# Binding an acidic surface on the phosphatase NudJ

A protein surface crowded with carboxylates poses a chemical problem. Its charged groups are comfortable in water, so a binder that covers them must replace the interactions that water supplied. This site on the phosphatase NudJ from Catenovulum agarivorans combines acidic loops with a helical stretch of mixed charged, polar and aromatic residues.

Target sequence: MFKPNTTIAWIVECNNKFLVVEEIENGINVINQPAGHLEKDESLEQAAKRELFEEAGIELEPQGLVGIYQSQVQGKDIQYLRFCYYCKVESEQLPALQPQDDDILAAHWFSIEQIEQKQLPHRSHMVQICFDDYIKGQRIPLSAVKSYL

Starting sequence of the 92-residue minibinder: DEIEERVDRMLQNADNAIKFFERQNNLKAGVNFMERAIKRAAKFIKKALKTGKVTEKQKKKLRDGYKELLKMYADIKKKVEEQEKKDKKDDQ

Backbone model:
């Protein structure tokens, strides 16, 4: 039986900046959206809140999804099923970030221009795809994505 | 002191995470978080001791911090077991 790795990710926007995390992948610093695997016995929304807390130290309610993405890791027998949630934070000040997971090197509020200027590689092709889809306005309402545990 | 700072952060992060998962009614995720935290702590301690540059004060800090993580883990595991017993009783 084939079982893809189900992951939860976030586009969080505040004041034209996006929440990104730095982590190490194969000895290299990379940029990702806050993201991680769905765990046993948790709903998709519980996983989303958990990943945001663990990687950025903030608590937000998702407003919807940007998309649901199936991808193949090139050269490996590994597929991901990525549920990308979003939240646009209405605040005059950027929320403070405090990663709770030691594997996260740093969390930042970066504009798209700042991400491009940093020239850090993205963790995967999905990072840019999710940004592009969010910016063009792709949205899935929460009512379309349910968990029955 | 880098070792002392790392141990203090590790314990504070564990405490923050346990409280968060209690508020979210997601105690099983709290257990999983603590399992990862303990594995990372063990790896860090092993690496630090291999340098041969760890003082006796730093060794005590590492040992005491690891023991505290294990206690926090045991406590949240017990809460999960109690919740599971309560859930089974309510289903009957």
């Amino acid at each position: 039986m084939f079982k893809p790795n189900t992951t939860i990710a976030w586009i969080v926007e505040c004041n034209n900046k996006f929440l990104v995390v730095e982590e190490i992948e194969n000895g290299i610093n990379v940029i990702n959206q806050p993201a991680g695997h769905l765990e046993k016995d948790e709903s998709l929304e519980q996983a989303a809140k958990r990943e945001l807390f663990e990687e950025a130290g903030i608590e937000l309610e998702p407003q919807g999804l940007v998309g649901i993405y199936q991808s193949q890791v090139q050269g490996k027998d590994i597929q991901y099923l990525r549920f990308c949630y979003y939240c646009k934070v209405e605040s005059e000040q950027l929320p403070a970030l405090q990663p709770q997971d030691d594997d996260i090197l740093a969390a930042h509020w970066f504009s798209i221009e700042q991400i491009e200027q940093k020239q850090l590689p993205h963790r995967s092709h999905m990072v840019q795809i999710c940004f592009d889809d969010y910016i063009k306005g792709q949205r899935i309402p929460l009512s379309a994505v349910k968990s029955y545990l | 002191d880098e070792i002392e700072e790392r141990v203090d952060r590790m314990l504070q992060n564990a405490d923050n995470a346990i409280k968060f998962f209690e508020r979210q009614n997601n105690l099983k995720a709290g257990v999983n978080f603590m399992e990862r935290a303990i594995k990372r702590a063990a790896k860090f301690i092993k690496k630090a001791l291999k340098t041969g540059k760890v003082t006796e004060k730093q060794k005590k800090k590492l040992r005491d911090g690891y023991k505290e993580l294990l206690k926090m883990y045991a406590d949240i595991k017990k809460k999960v077991e109690e919740q599971e017993k309560k859930d089974k009783k309510d289903d009957q």

All structures and binding outcomes here are computer predictions, with nothing measured at the bench.

The binder's first helix lies against target R50, F53, E59 and Q100. A loop near target E42 leads into its second helix, which reaches target E39, D41, E54, D101 and D103. Each step mutates the baseline, meaning the best design so far, and is compared with it.

## The acidic loops

Step 1. Binder N32, in the second helix, hydrogen bonds to target E39. Is N32->M a favourable change for binding?

Result: It is predicted to be neutral, and the baseline stays. M32 rests against E39 without the hydrogen bond, and binder R6 gains a salt bridge to target D102. The original bond seems dispensable, or its loss is offset.

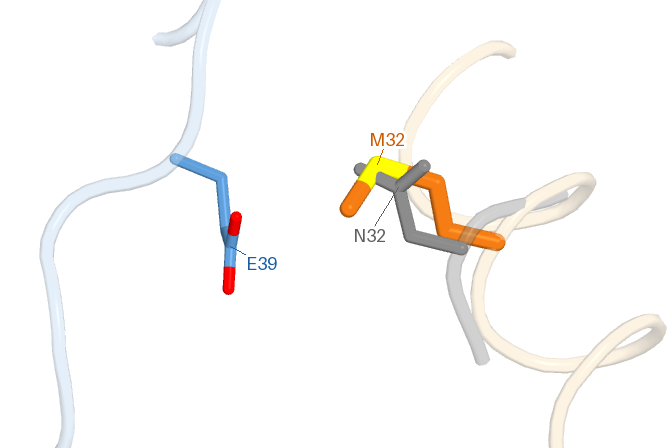
Binder N32->M beside target E39, with the old side chain gray, the new one orange and target residues blue. Here and below, any dashes link polar atoms that lie close in one sampled model; the text goes by what most predictions agree on, which may be fewer bonds.

Step 2. Binder R40, further along that helix, forms salt bridges with target D101 and D103. What is the net effect of R40->T?

Result: No net effect on binding is predicted, so R40 stays. T40 packs against target D102, while binder A29 settles against target R50. The salt bridges may be worth little once the cost of drawing their charges out of water is paid.

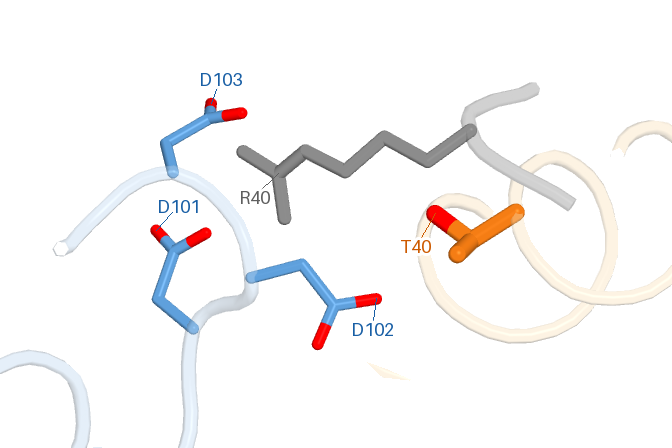
Binder R40->T with target D101, D102 and D103.

Step 3. Binder N26, in the loop, hydrogen bonds to target E42. How does N26->D alter the interaction?

Result: The modelled interaction is essentially unaltered, and the mutation is not kept. D26 puts a negative charge near E42, and binder R6 again pairs with target D102. Water may screen the repulsion at this loop.

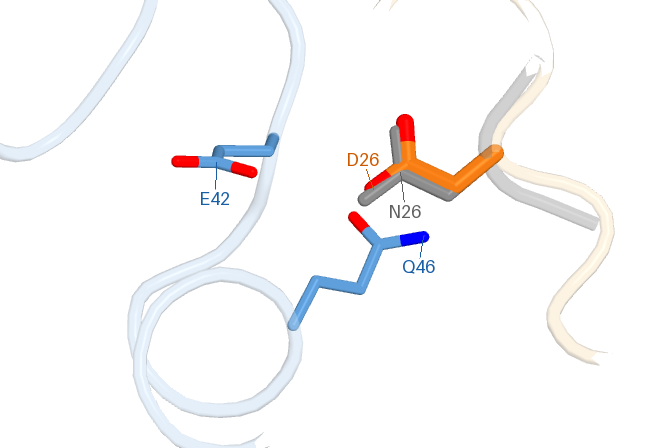
Binder N26->D with target E42 and Q46.

Step 4. Binder M10, in the first helix, has no lasting contact with the target. Does M10->R favour binding?

Result: Yes, the prediction is favourable, and this design becomes the baseline. R10 forms a salt bridge with target D102. The gain probably comes from a long, positive side chain reaching a carboxylate without sacrificing an existing contact.

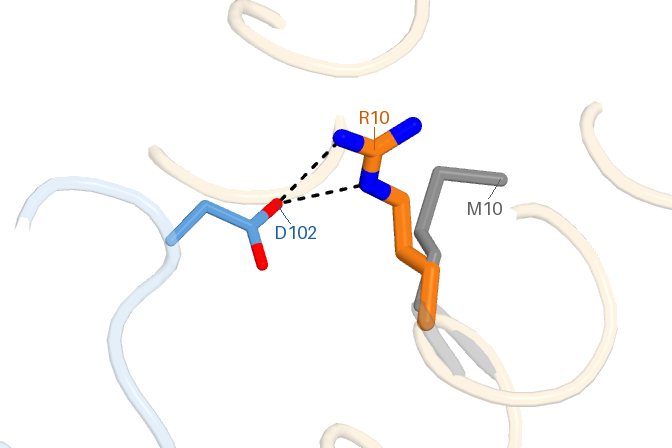
Binder M10->R with target D102.

## The centre of the site and its rim

Step 5. Binder F21 packs against target R50 and E54, and binder F33 against target E54 and Q100. Binder R36 forms salt bridges with target E39 and E54, despite lying near positive R50. What is the net effect of F21->Y, F33->G and R36->L together?

Result: A large loss in binding is predicted, and all three are discarded. No reliable bound arrangement emerges, so new contacts cannot be described. Removing a ring and a charge from around E54 is a plausible cause, though this step cannot divide the blame.

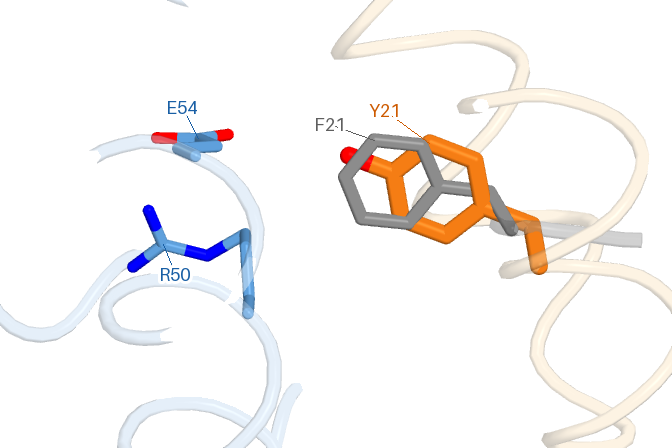
Binder F21->Y with target R50 and E54.

Step 6. Binder R40 still pairs with target D101 and D103. How does R40->H alter the interaction?

Result: The computed interaction is about the same, and the baseline holds. H40 hydrogen bonds to D103 and leans on target D102, while binder K28 loses its packing against target D41. As with threonine, position 40 appears to manage without a full positive charge.

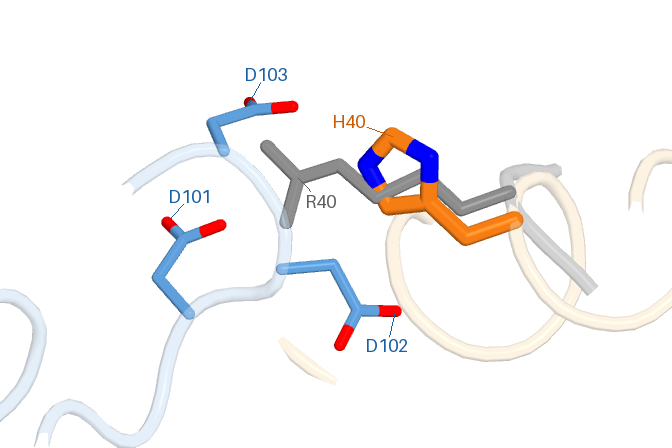
Binder R40->H with target D101, D102 and D103.

Step 7. Binder R10 and R23 form salt bridges with target D102 and E59, respectively. Binder D75, in the third helix, makes no steady contact. Is the combination of R10->M, R23->S and D75->E favourable?

Result: No, it is predicted to be unfavourable and is dropped. None of the new residues holds a target contact, and binder F20 leaves target R50. Binder R6 picks up D102, binder Q24 hydrogen bonds to E59 and binder A17 meets target F53, apparently without making up the difference. Undoing step 4 could itself explain a loss, so the other mutations cannot be judged here.

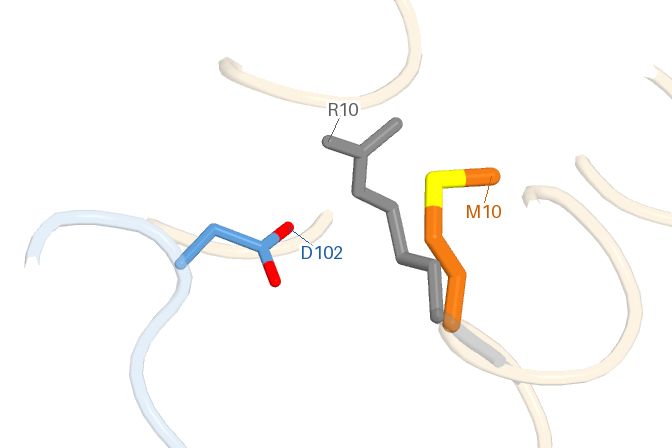
Binder R10->M with target D102.

Step 8. The ring of binder F33 lies against target E54 and Q100. What is the net effect of F33->L?

Result: The predicted loss in binding is large, and F33 stays. L33 keeps the E54 contact but loses Q100. The salt bridge from binder K28 to target D41 and the hydrogen bond from binder N32 to target E39 also disappear. Leucine is hydrophobic too, so the ring's size and flat shape probably matter, perhaps by seating the whole second helix.

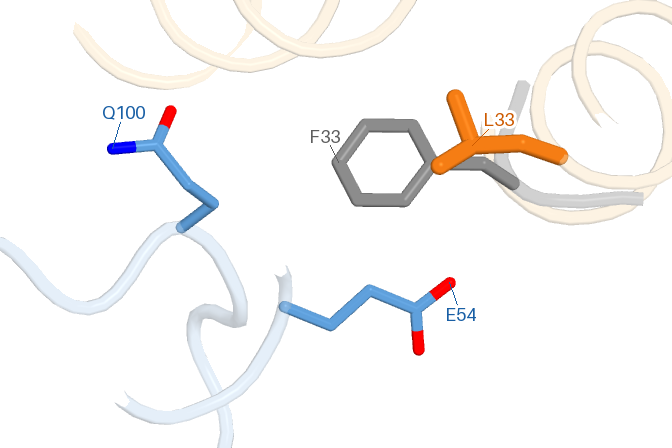
Binder F33->L with target E54 and Q100.

Step 9. Binder Q24 only grazes target Q46, K49 and E59. Binder K28 packs and pairs with target D41, and binder F33 spans target E54 and Q100. How do Q24->M, K28->S and F33->M alter the interaction?

Result: The predicted interaction is greatly diminished, and the baseline stands. The binder finds no dependable placement on the target. Given step 8, losing the ring is a likely contributor, although the other mutations may add to the damage.

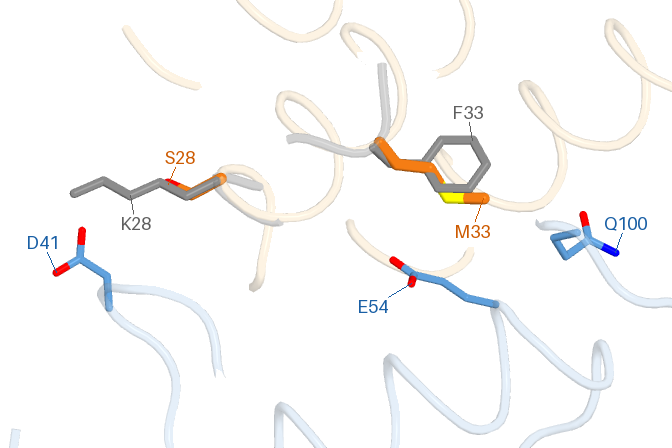
Binder F33->M and K28->S with target D41, E54 and Q100.

## The first helix and its neighbours

Step 10. Binder R23 forms a salt bridge with target E59. Is R23->H favourable for binding?

Result: No, weaker binding is predicted, so R23 remains. H23 hardly reaches E59. As with serine at this position in step 7, binder Q24 bonds to E59, binder A17 meets target F53 and binder F20 leaves target R50. Arginine's reach and charge seem to hold this part of the helix in place.

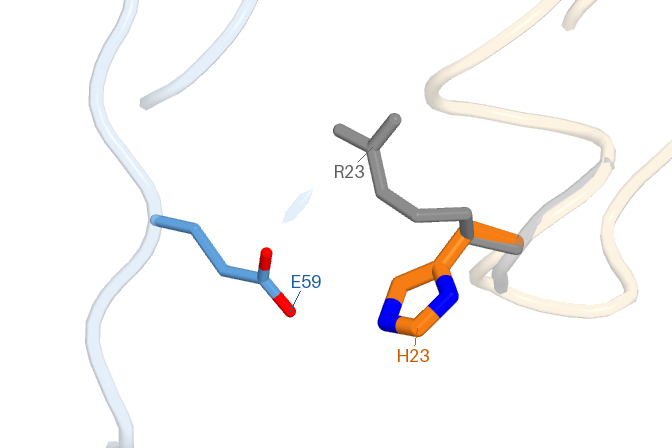
Binder R23->H with target E59.

Step 11. Binder N16 hydrogen bonds to target Q100, while binder A29 lightly brushes target E39 and R50. What is the net effect of N16->A with A29->V?

Result: A net loss in binding is predicted, and neither is kept. A16 has only faint contact with target F53 and Q100. V29 skims target E39, K40, D41, E42 and R50 without packing firmly. The missing hydrogen bond, the added bulk or both could be responsible.

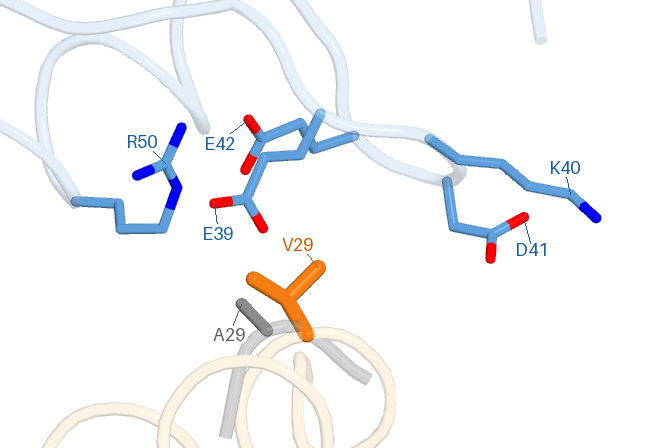
Binder A29->V with target E39, K40, D41, E42 and R50.

Step 12. Binder F20 packs against target K49, R50, F53 and E59. Binder F33 touches target E54 and Q100, and binder R36 pairs with target E39 and E54. How do F20->Y, F33->Y and R36->N alter the interaction?

Result: The modelled interaction is diminished, and the set is dropped. Y20 keeps F53 and E59 and hydrogen bonds to the K49 backbone. Y33 keeps E54 and bonds to the Q100 backbone, but N36 holds no contact. Nearby, binder R40 shifts from target D103 to D102. The new hydrogen bonds may fail to repay the lost R36 salt bridges, though no mutation is isolated.

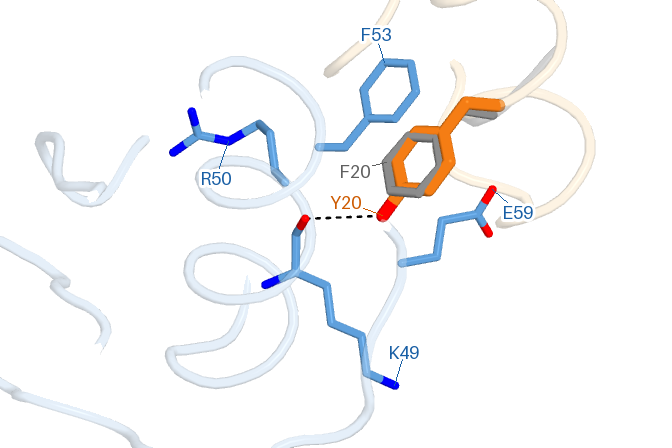
Binder F20->Y with target K49, R50, F53 and E59.

## The connecting loop and the flanking helices

Step 13. In the current baseline, binder N26 sits only loosely against target E42 and Q46. Binder K28 pairs with target D41, and binder R40 with target D101 and D103. Is the combination of N26->E, K28->F and R40->K favourable?

Result: No, the prediction is unfavourable, and the baseline is unchanged. E26 packs against Q46 but brings like charge near E42, and F28 scarcely touches D41. Binder K40 preserves both salt bridges and adds contact with target D102. Since a negative residue at 26 is tolerated in step 3, the lost D41 pairing is a reasonable but unproven suspect.

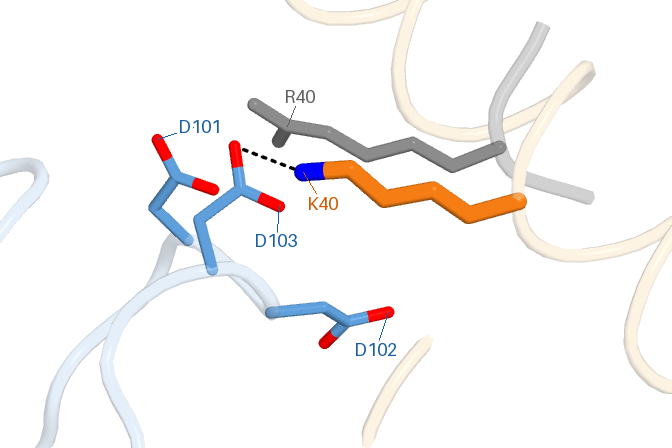
Binder R40->K with target D101, D102 and D103.

Step 14. Binder N26 again starts with a light touch on target E42 and Q46, and binder R40 with salt bridges to target D101 and D103. What is the net effect of N26->Q with R40->Q?

Result: A large gain in binding is predicted, and both mutations enter the baseline. Q26 hydrogen bonds to E42 and packs against Q46. Q40 hydrogen bonds to D101 and D103 and rests on target D102, which also gains a salt bridge from binder R6. Glutamine may suit both places by offering reach and hydrogen bond donors without a charge to desolvate. The credit belongs to the pair.

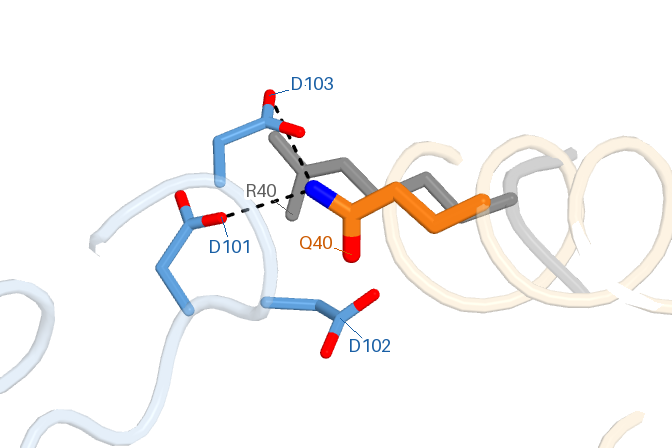
Binder R40->Q with target D101, D102 and D103.

Step 15. Binder N13 packs against target Q100 and hydrogen bonds to its backbone. Binder F20 lies on target R50, F53 and E59, and binder A29 just brushes target E39 and R50. How do N13->R, F20->Y and A29->G alter the interaction?

Result: The predicted interaction is enhanced, and all three are carried forward. R13 keeps the Q100 packing, bonds to the backbone of target P99 and forms a salt bridge with target D102. Y20 retains F53 and E59, while G29 makes no steady contact.

Binder N16 and A17 gain packing against Q100 and F53, respectively. Binder R6 lets go of D102, binder F21 of target E54, and binder Q26 of target E42. The contacts of R13 offer an appealing explanation, but its share is not isolated.

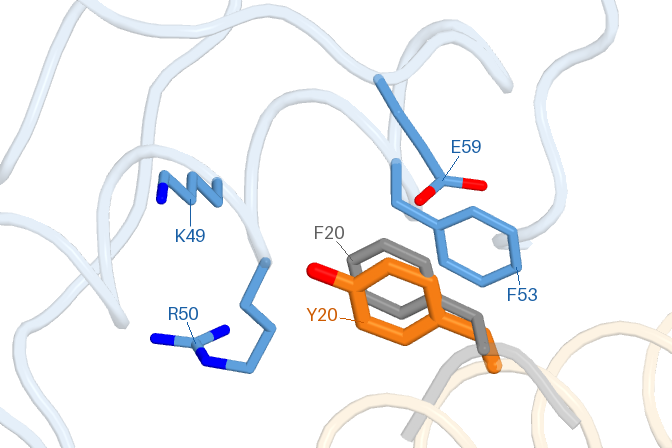
Binder F20->Y with target K49, R50, F53 and E59.

Step 16. Binder R36 pairs with target E39 and E54 while sitting close to the like charge of target R50. Is R36->L favourable?

Result: No, it is predicted to be strongly unfavourable, and R36 stays. L36 loses both salt bridges and only grazes target D101 and D103, while binder Q40 packs against target D102. Pairing with two carboxylates probably outweighs any repulsion from R50, which also fits the losses in steps 5 and 12.

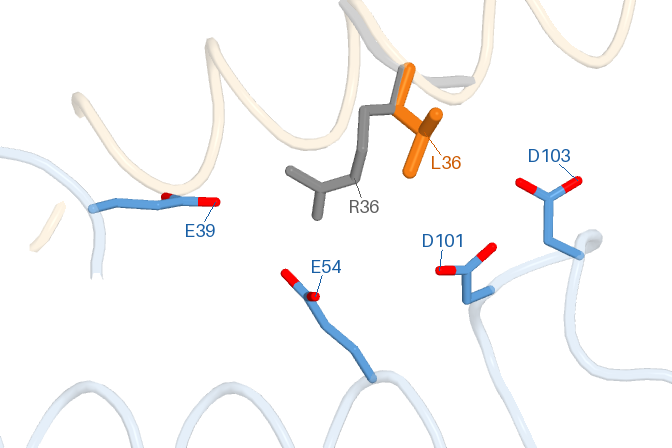
Binder R36->L with target E39, E54, D101 and D103.

## The whole interface

The best design comes from step 15 and carries M10->R, N13->R, F20->Y, N26->Q, A29->G and R40->Q. It is predicted to bind far better than the starting design, with a confidently modelled interface.

Its sequence: DEIEERVDRRLQRADNAIKYFERQNQLKGGVNFMERAIKQAAKFIKKALKTGKVTEKQKKKLRDGYKELLKMYADIKKKVEEQEKKDKKDDQ

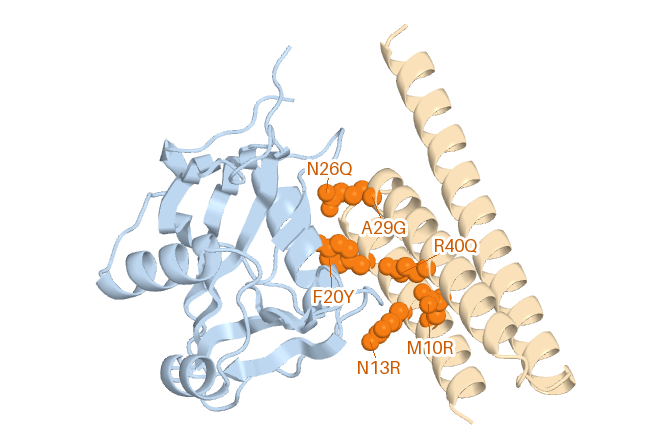
The whole final complex, with the target pale blue, the binder pale orange and side chains that differ from the start as orange spheres.

The predictions favour a binder anchored by F33 against target E54 and Q100, and by R36 between target E39 and E54. Leucine at either position is very costly. They also favour arginine at binder positions 10 and 23, reaching target D102 and E59.

Evidence from combined mutations is less direct. It supports binder R13 near target D102, N16 at target Q100, K28 at target D41 and a small residue at position 29. The best design also keeps aromatic rings at binder positions 20 and 21, against target F53 and R50, although Y20 appears in both a predicted gain and a predicted loss.

Not every carboxylate needs an opposite charge: binder position 40 tolerates threonine and histidine, and glutamines at 26 and 40 together give the largest predicted gain. Within that freedom, the predictions favour long polar side chains facing the acidic loops, and argue against removing the ring at 33 or replacing the arginines at 10, 23 and 36 with shorter, uncharged residues.